# Tuning a minibinder against a helix-turn-helix protein

The target is a helix-turn-helix protein from Carnobacteriaceae, or possibly one domain of it. The binding site is a mostly helical surface with an adjoining loop.

Target sequence: MSTKVISQQLKAAAERKSLKQVTIAKGTNRAKTTINGYFRGDSTPLEAMEEIATYIDDSVLNQHFTHEVFSWIPPMESETYKMDTFTLEIIKNMEQEVRESLRGRAKLAMTKREDMYSEEDKEAIRQYALNYLDEVFIEIRYIVSVFDKLDMSMMSAIQERIPDWKRKKYIGGK

Starting binder: SMRDTFDRFLDLIARAMNALSSDDDDANDEARALLDEFERLIDSVDDDDYARIVRAARRALRELRERLRERER

This is the structural model for those sequences.
Amino acid sequence: MSTKVISQQLKAAAERKSLKQVTIAKGTNRAKTTINGYFRGDSTPLEAMEEIATYIDDSVLNQHFTHEVFSWIPPMESETYKMDTFTLEIIKNMEQEVRESLRGRAKLAMTKREDMYSEEDKEAIRQYALNYLDEVFIEIRYIVSVFDKLDMSMMSAIQERIPDWKRKKYIGGK
Amino acid sequence: SMRDTFDRFLDLIARAMNALSSDDDDANDEARALLDEFERLIDSVDDDDYARIVRAARRALRELRERLRERER
């Protein structure tokens, strides 16, 4: 059974949401002593992580858990930068310009058949993709900061948008 | 490198933003000094390949200086 130590992420999320451990225990139908154990550093089963994350509904916590379990994009957290919308927009715009400066050479390389890529072509494509990833990483935290102004989680926003994405055929399913 | 130049710009932006968020008595003077240093760094970059990043940095400088002016009112 897979378990993770998530105590630091839980403490931070509970503080952001002004939630007490007893409230989390009641909301997840778990004993207070069990929840306290997770906050103190006990290993937490993945099923409990999912239910706790759903209850707390904190965007940064959910992104941490997704990274811990599946190695997906971690949330931006910095001792250097403030996570407010103004600061994040500046950083986002700077990263966007780096990505745009790499676009032309990379797109030219990508017009070739893949078996014809030189090593320079591959490096141009790689740098473009990695810098695009840098921008995506920051843009996720940026939109979380905007939804925070509405007291809306990223997960709630995604649920609201899914029908539109299906209608536009960006995602499959019914 | 372009990445090194970008990192130097971001360092100054971060330090200026921290000063602009501080209630310390000398915070506005510190922010002004950092923004002046940021401008000097921007002006030192004359490579045409960096034009986009320089333009983004000048935009950031204008926005940060406006924030400082609002604080000084």

The 73-residue binder lays helices 1 and 3 against hydrophobic target residues F86, I90, M94 and V98, bordered by acidic E95 and E97 and the loop's Y81. Below, residues numbered 80 or higher belong to the target, and the rest to the binder.

All structures and outcomes here are computed predictions, untested by experiment. Each round alters the parent sequence, the best design so far, and only improvements are carried forward.

## Round 1: I53L/R73A

Problem: Does the I53L/R73A variant bind more tightly than the parent sequence?

Solution: Yes, it is predicted to bind more tightly, and becomes the parent sequence. In helix 3, position 53 shifts from target V98 to M94, while M2 picks up V98. Position 73 has no stable contact either way, so leucine's shape is the likelier cause.

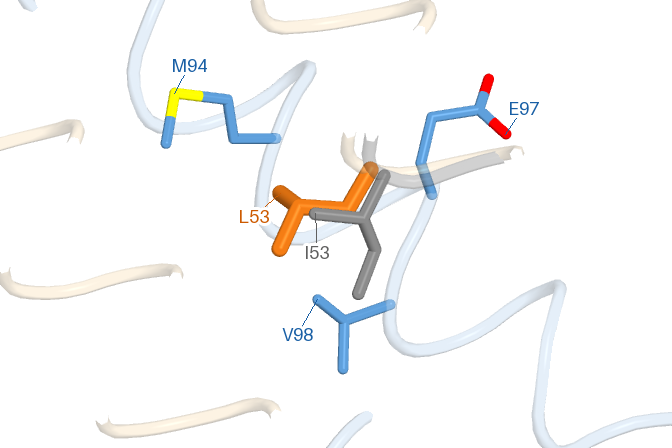
I53L beside target M94, E97 and V98, with the old side chain gray, the new one orange and target residues blue. These views use one predicted model apiece and draw its polar contacts as dashes; some don't hold up in repeat predictions, and the text doesn't count them.

## Round 2: M2F/L10R

Problem: Is M2F/L10R a gain-of-affinity change?

Solution: No, it reduces predicted affinity. In the parent's helix 1, M2 touches target V98, and L10 touches Y81 and I91. The variant cannot be placed reliably, perhaps because arginine brings charge into a hydrophobic patch.

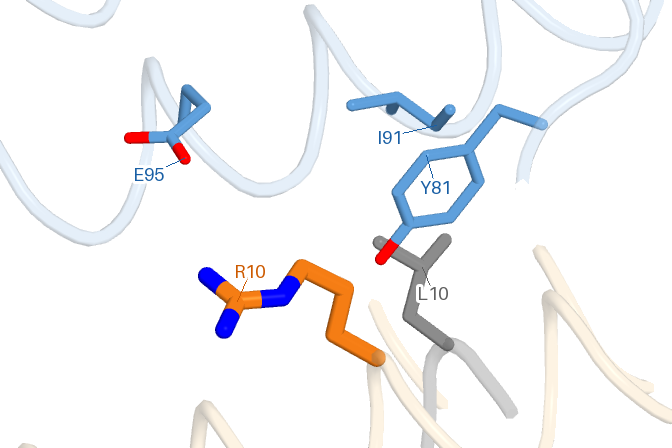
L10R with target Y81, I91 and E95.

## Round 3: F6Y/F9D

Problem: Does F6Y/F9D enhance binding to the target?

Solution: No, it greatly reduces modelled binding. Both phenylalanines rest on target M94 in the parent, and no dependable complex emerges without them. Burying aspartate against methionine is plausibly costly, though tyrosine may contribute.

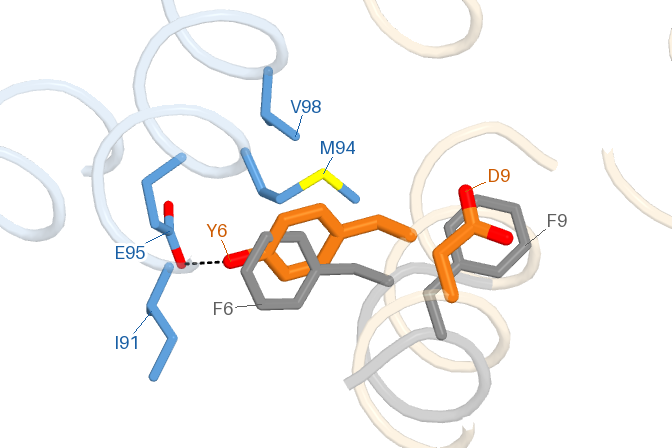
F6Y/F9D with target I91, M94, E95 and V98.

## Round 4: L53F/L64I

Problem: Does L53F/L64I affect how the binder binds?

Solution: It seems to: predicted binding weakens. F53 keeps target M94 and adds E97 and V98, while I64 keeps F86 and adds I90. However, binder I13, R52 and A56 lose contacts, suggesting that the new shapes disturb surrounding packing.

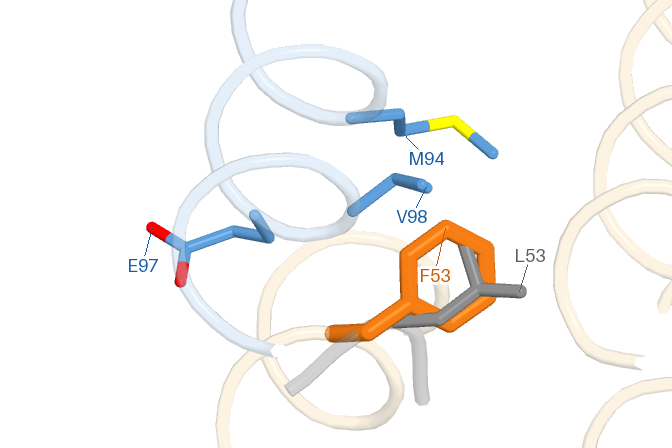
L53F with target M94, E97 and V98.

## Round 5: A14E/R52Q

Problem: Your budget covers only variants that improve binding. Does A14E/R52Q qualify?

Solution: It doesn't; predicted binding drops sharply, with no trustworthy bound arrangement. In the parent, A14 touches target Y81 and R52 forms a salt bridge with E97. Both changes make the binder more negative, which probably suits this acidic site poorly.

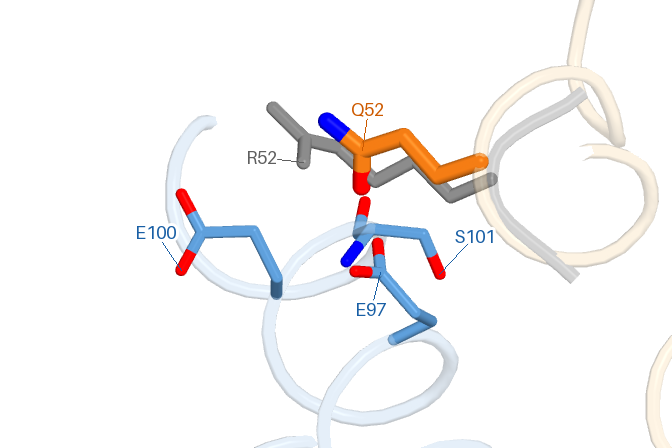
R52Q with target E97, E100 and S101.

## Round 6: M17S/R67K

Problem: Does the M17S/R67K variant bind more tightly than the parent sequence?

Solution: Yes, tighter binding is predicted, and both changes are kept. Position 17 in helix 1 trades packing against target F86 for a hydrogen bond to T87. In helix 3, K67 settles against F86, which arginine only grazes. Either could outweigh the lost hydrogen bond from S21 to target K82.

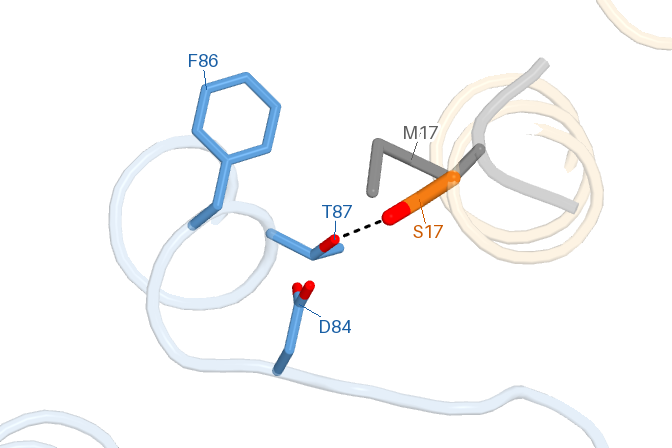
M17S with target D84, F86 and T87.

## Round 7: M2I/L10F

Problem: Is M2I/L10F a gain-of-affinity change?

Solution: Yes, computed affinity improves, giving a new parent sequence. I2 rests on target V98, whereas methionine only brushes S101. F10 retains leucine's contact with I91 and adds Y81 and M83, so its ring may fill the space beside the loop better.

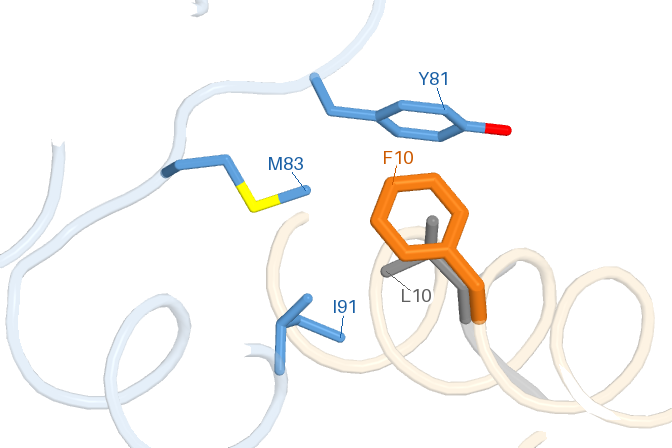
L10F with target Y81, M83 and I91.

## Round 8: R3P/E63Q

Problem: Does R3P/E63Q enhance binding?

Solution: No, predicted binding falls steeply, and the binder's placement becomes uncertain. The parent's R3 forms salt bridges with target E95 and D134 and a hydrogen bond with N131, while E63 touches F86. Proline cannot replace those bonds, a likely cause.

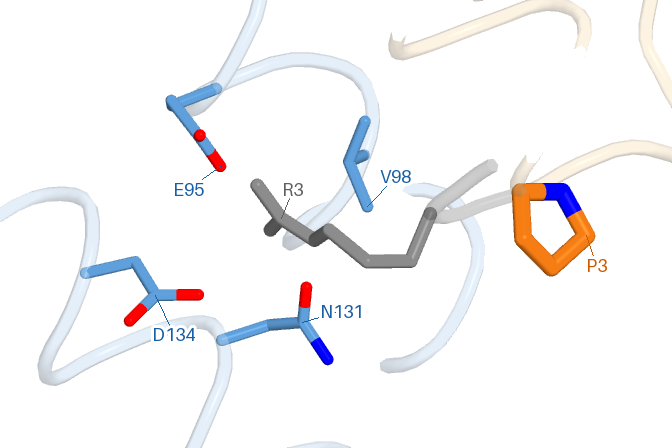
R3P with target E95, V98, N131 and D134.

## Round 9: F6N/A14M

Problem: Say whether F6N/A14M affects binding.

Solution: It seems to: modelled binding weakens. N6 hydrogen-bonds to target E95 but gives up M94. M14 adds I91, while F10 leaves Y81 and M83 for M94 and I138. The new contacts apparently fail to repay the lost aromatic packing.

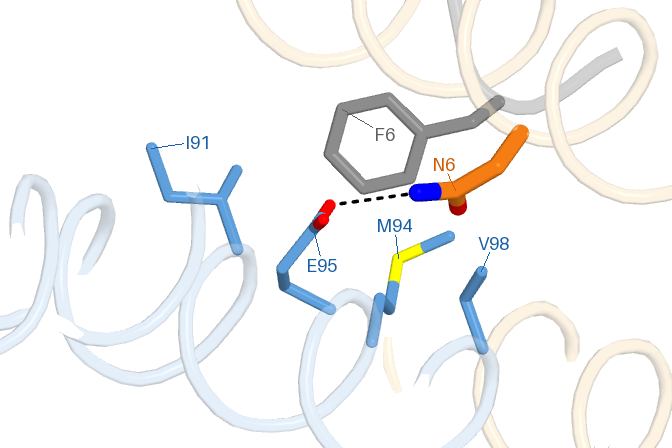
F6N with target I91, M94, E95 and V98.

## Round 10: S17A/L53I

Problem: You can afford only variants that improve binding. Does S17A/L53I qualify?

Solution: It doesn't; expected binding goes far down. Alanine cannot hydrogen-bond to target T87, and I53 loses M94, touching V98 and S101. Binder R3 also loses its bonds to E95 and N131. Any of these losses could matter.

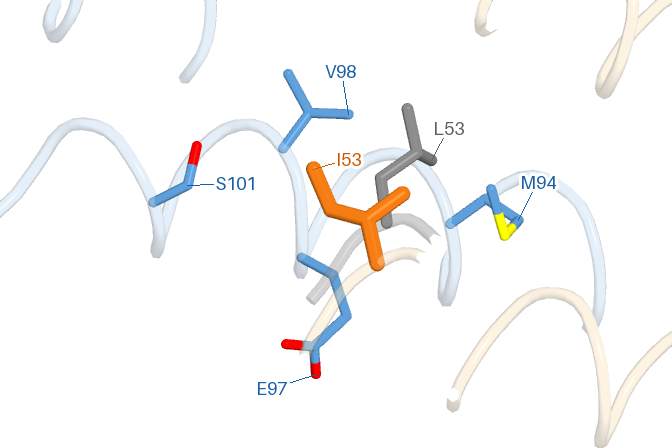
L53I with target M94, E97, V98 and S101.

## Round 11: R3P/A14M

Problem: Does the R3P/A14M variant bind more tightly than the parent sequence?

Solution: No, it is predicted to bind less tightly. P3 merely skims the target, forfeiting arginine's salt bridges. M14 extends beyond target Y81 to T87 and I91, which may offset part of the loss.

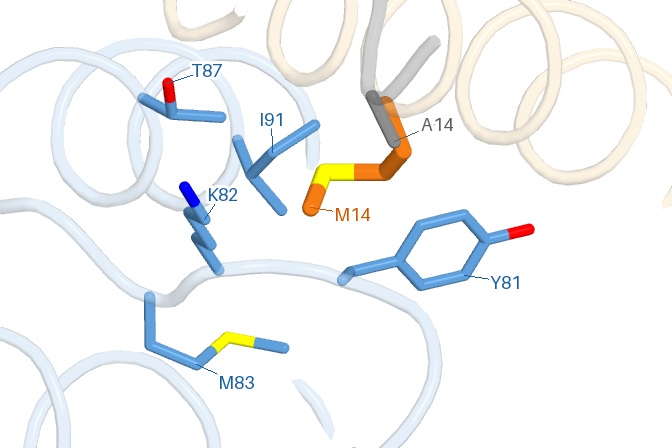
A14M with target Y81, T87 and I91.

## Round 12: R3Q/K67A

Problem: Is R3Q/K67A a gain-of-affinity change?

Solution: No, it greatly reduces predicted affinity. Neutral Q3 only grazes target N131 and D134, whereas A67 preserves lysine's contact with F86. The missing salt bridges are therefore the likelier explanation.

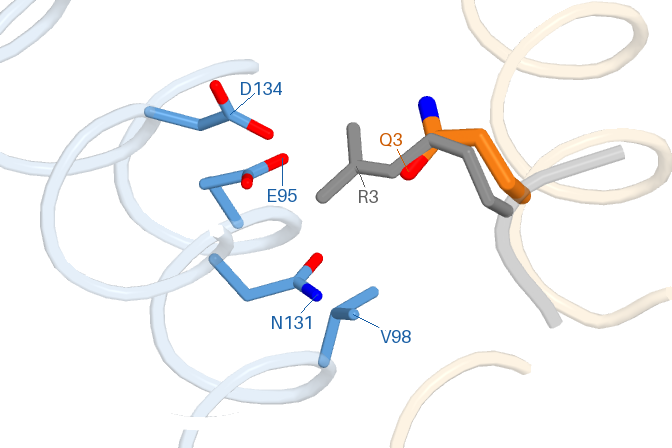
R3Q with target E95, V98, N131 and D134.

## Round 13: R3Q/F6L

Problem: Does R3Q/F6L enhance binding?

Solution: No, computed binding is much weaker. Q3 makes no lasting contact, and L6 touches target V98 instead of M94 and E95. F10 also leaves the target loop. Hydrophobicity alone may be insufficient at position 6, though losing R3 confounds that reading.

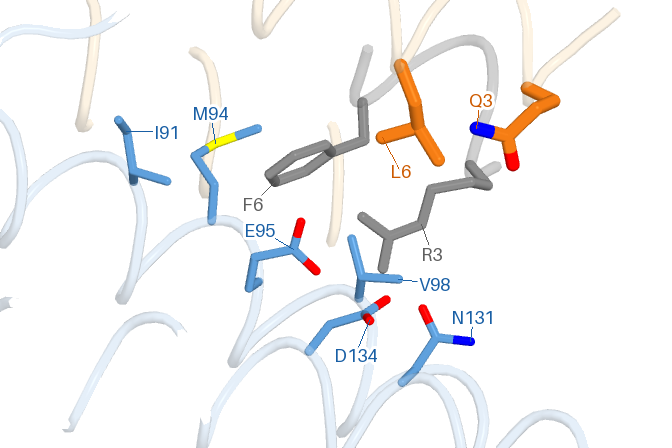
R3Q/F6L with target M94, E95, V98, N131 and D134.

## Round 14: A56K/L64G

Problem: Does A56K/L64G affect binding?

Solution: It seems to: predicted binding weakens greatly. K56 gives up target M94 for a salt bridge with E97 and hydrogen bonds to Q96 and the N93 backbone. G64 loses I90 and nearly all contact with F86. Lost packing, and glycine's tendency to loosen helices, probably outweigh the polar gains.

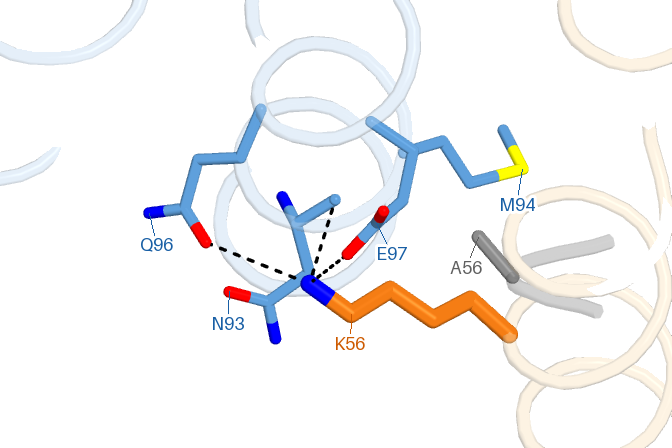
A56K with target N93, M94, Q96 and E97.

## Round 15: R52Q/L64A

Problem: Only variants that improve binding are funded. Does R52Q/L64A qualify?

Solution: It doesn't; modelled binding drops sharply. Q52 hydrogen-bonds to the backbone of target S101 but lacks the salt bridge with E97. A64 scarcely reaches F86 and misses I90. Lost charge and lost bulk may both contribute.

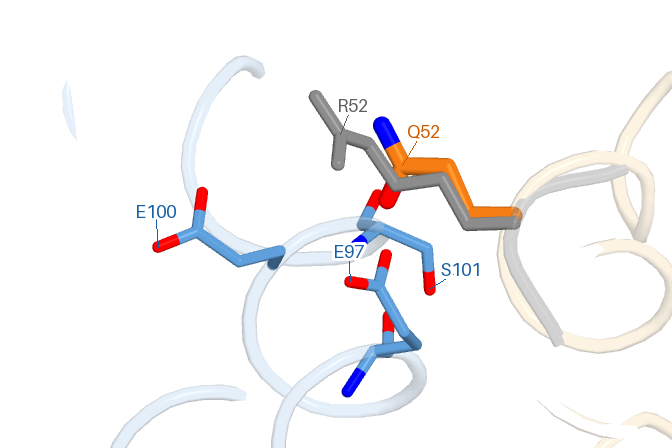
R52Q with target E97, E100 and S101.

## Round 16: R3E/A56V

Problem: Does the R3E/A56V variant bind more tightly than the parent sequence?

Solution: No, far weaker binding is predicted, with no reliable docked position. E3 would presumably repel arginine's partners, target E95 and D134. Valine may also crowd the spot where A56 meets M94 and E97.

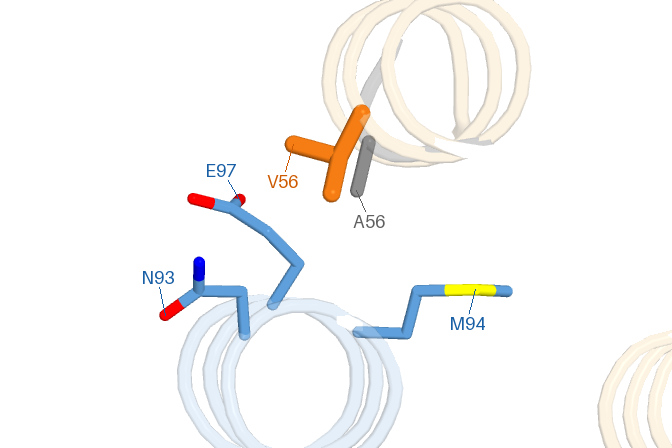
A56V with target N93, M94 and E97.

## Round 17: A14H/E63P

Problem: Is A14H/E63P a gain-of-affinity change?

Solution: No, predicted affinity falls greatly. H14 keeps target Y81 and adds I91, P63 still touches F86, and F10 loses M83. These modest shifts hardly explain the drop; proline may destabilize helix 3.

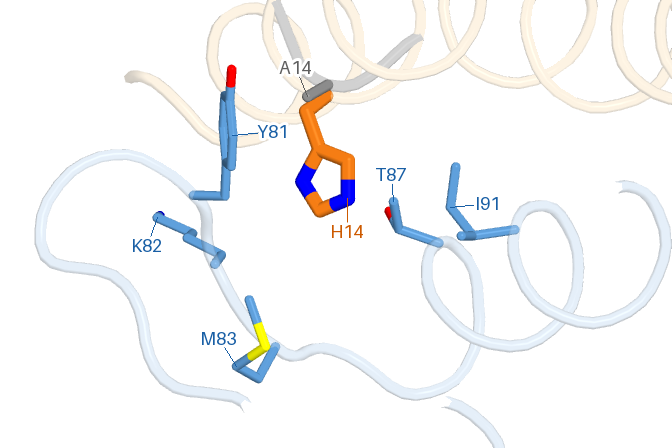
A14H with target Y81, M83 and I91.

## Round 18: F6R/R15Y

Problem: Does F6R/R15Y enhance binding?

Solution: No, it strongly reduces computed binding. R6 abandons target M94 and forms a salt bridge with E95 as R3 loses its own, suggesting that the arginines compete. Position 15 loses only a glancing contact with Y81.

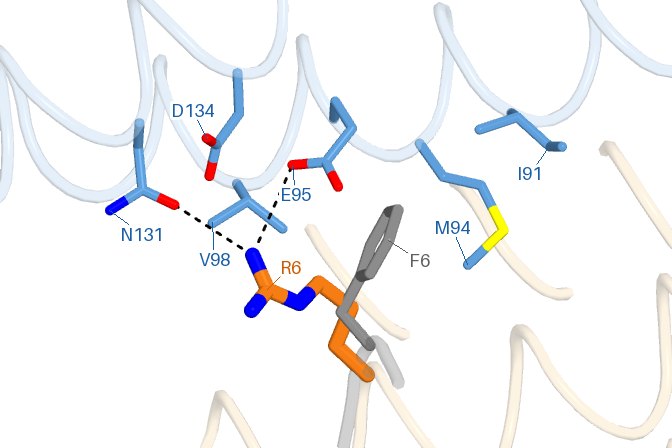
F6R with target M94, E95, N131 and D134.

## The resulting design

The best design comes from round 7 and carries M2I/L10F/M17S/I53L/R67K/R73A. It is predicted to bind far better than the starting binder, with a confidently modelled interface.

Final sequence: SIRDTFDRFFDLIARASNALSSDDDDANDEARALLDEFERLIDSVDDDDYARLVRAARRALRELREKLREREA

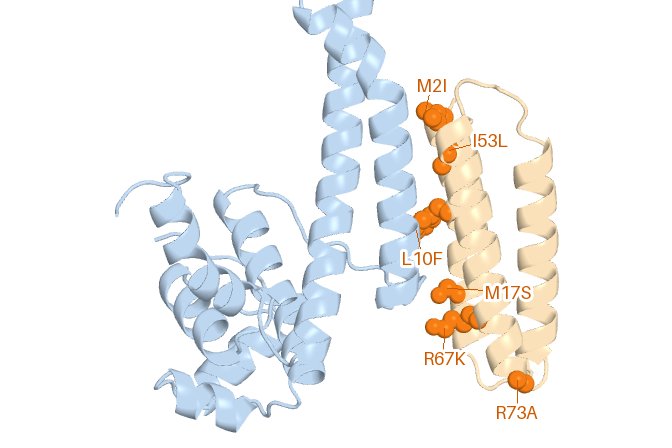
The final complex, with the target pale blue, the binder pale orange and side chains that differ from the start as orange spheres.

## What this target wants

Because changes come in pairs, preferences at single positions are inferences. The predictions favor a hydrophobic core. On binder helix 1, F6 and F9 cover target M94, F10 spans Y81, M83 and I91, I13 meets I90, and I2 meets V98. On helix 3, leucine at 53 and small alanine at 56 fit against M94, while L64 covers F86 and I90, with K67 alongside.

At the edges, they favor arginine at 3 for target E95 and D134, arginine at 52 for E97, and serine at 17 for T87. They argue against neutralizing those arginines, putting charged or polar side chains in the core, shrinking position 64, or placing proline or glycine within the helices. Extra contacts alone are a poor guide: several variants gain some while losing established ones, and are predicted to bind worse.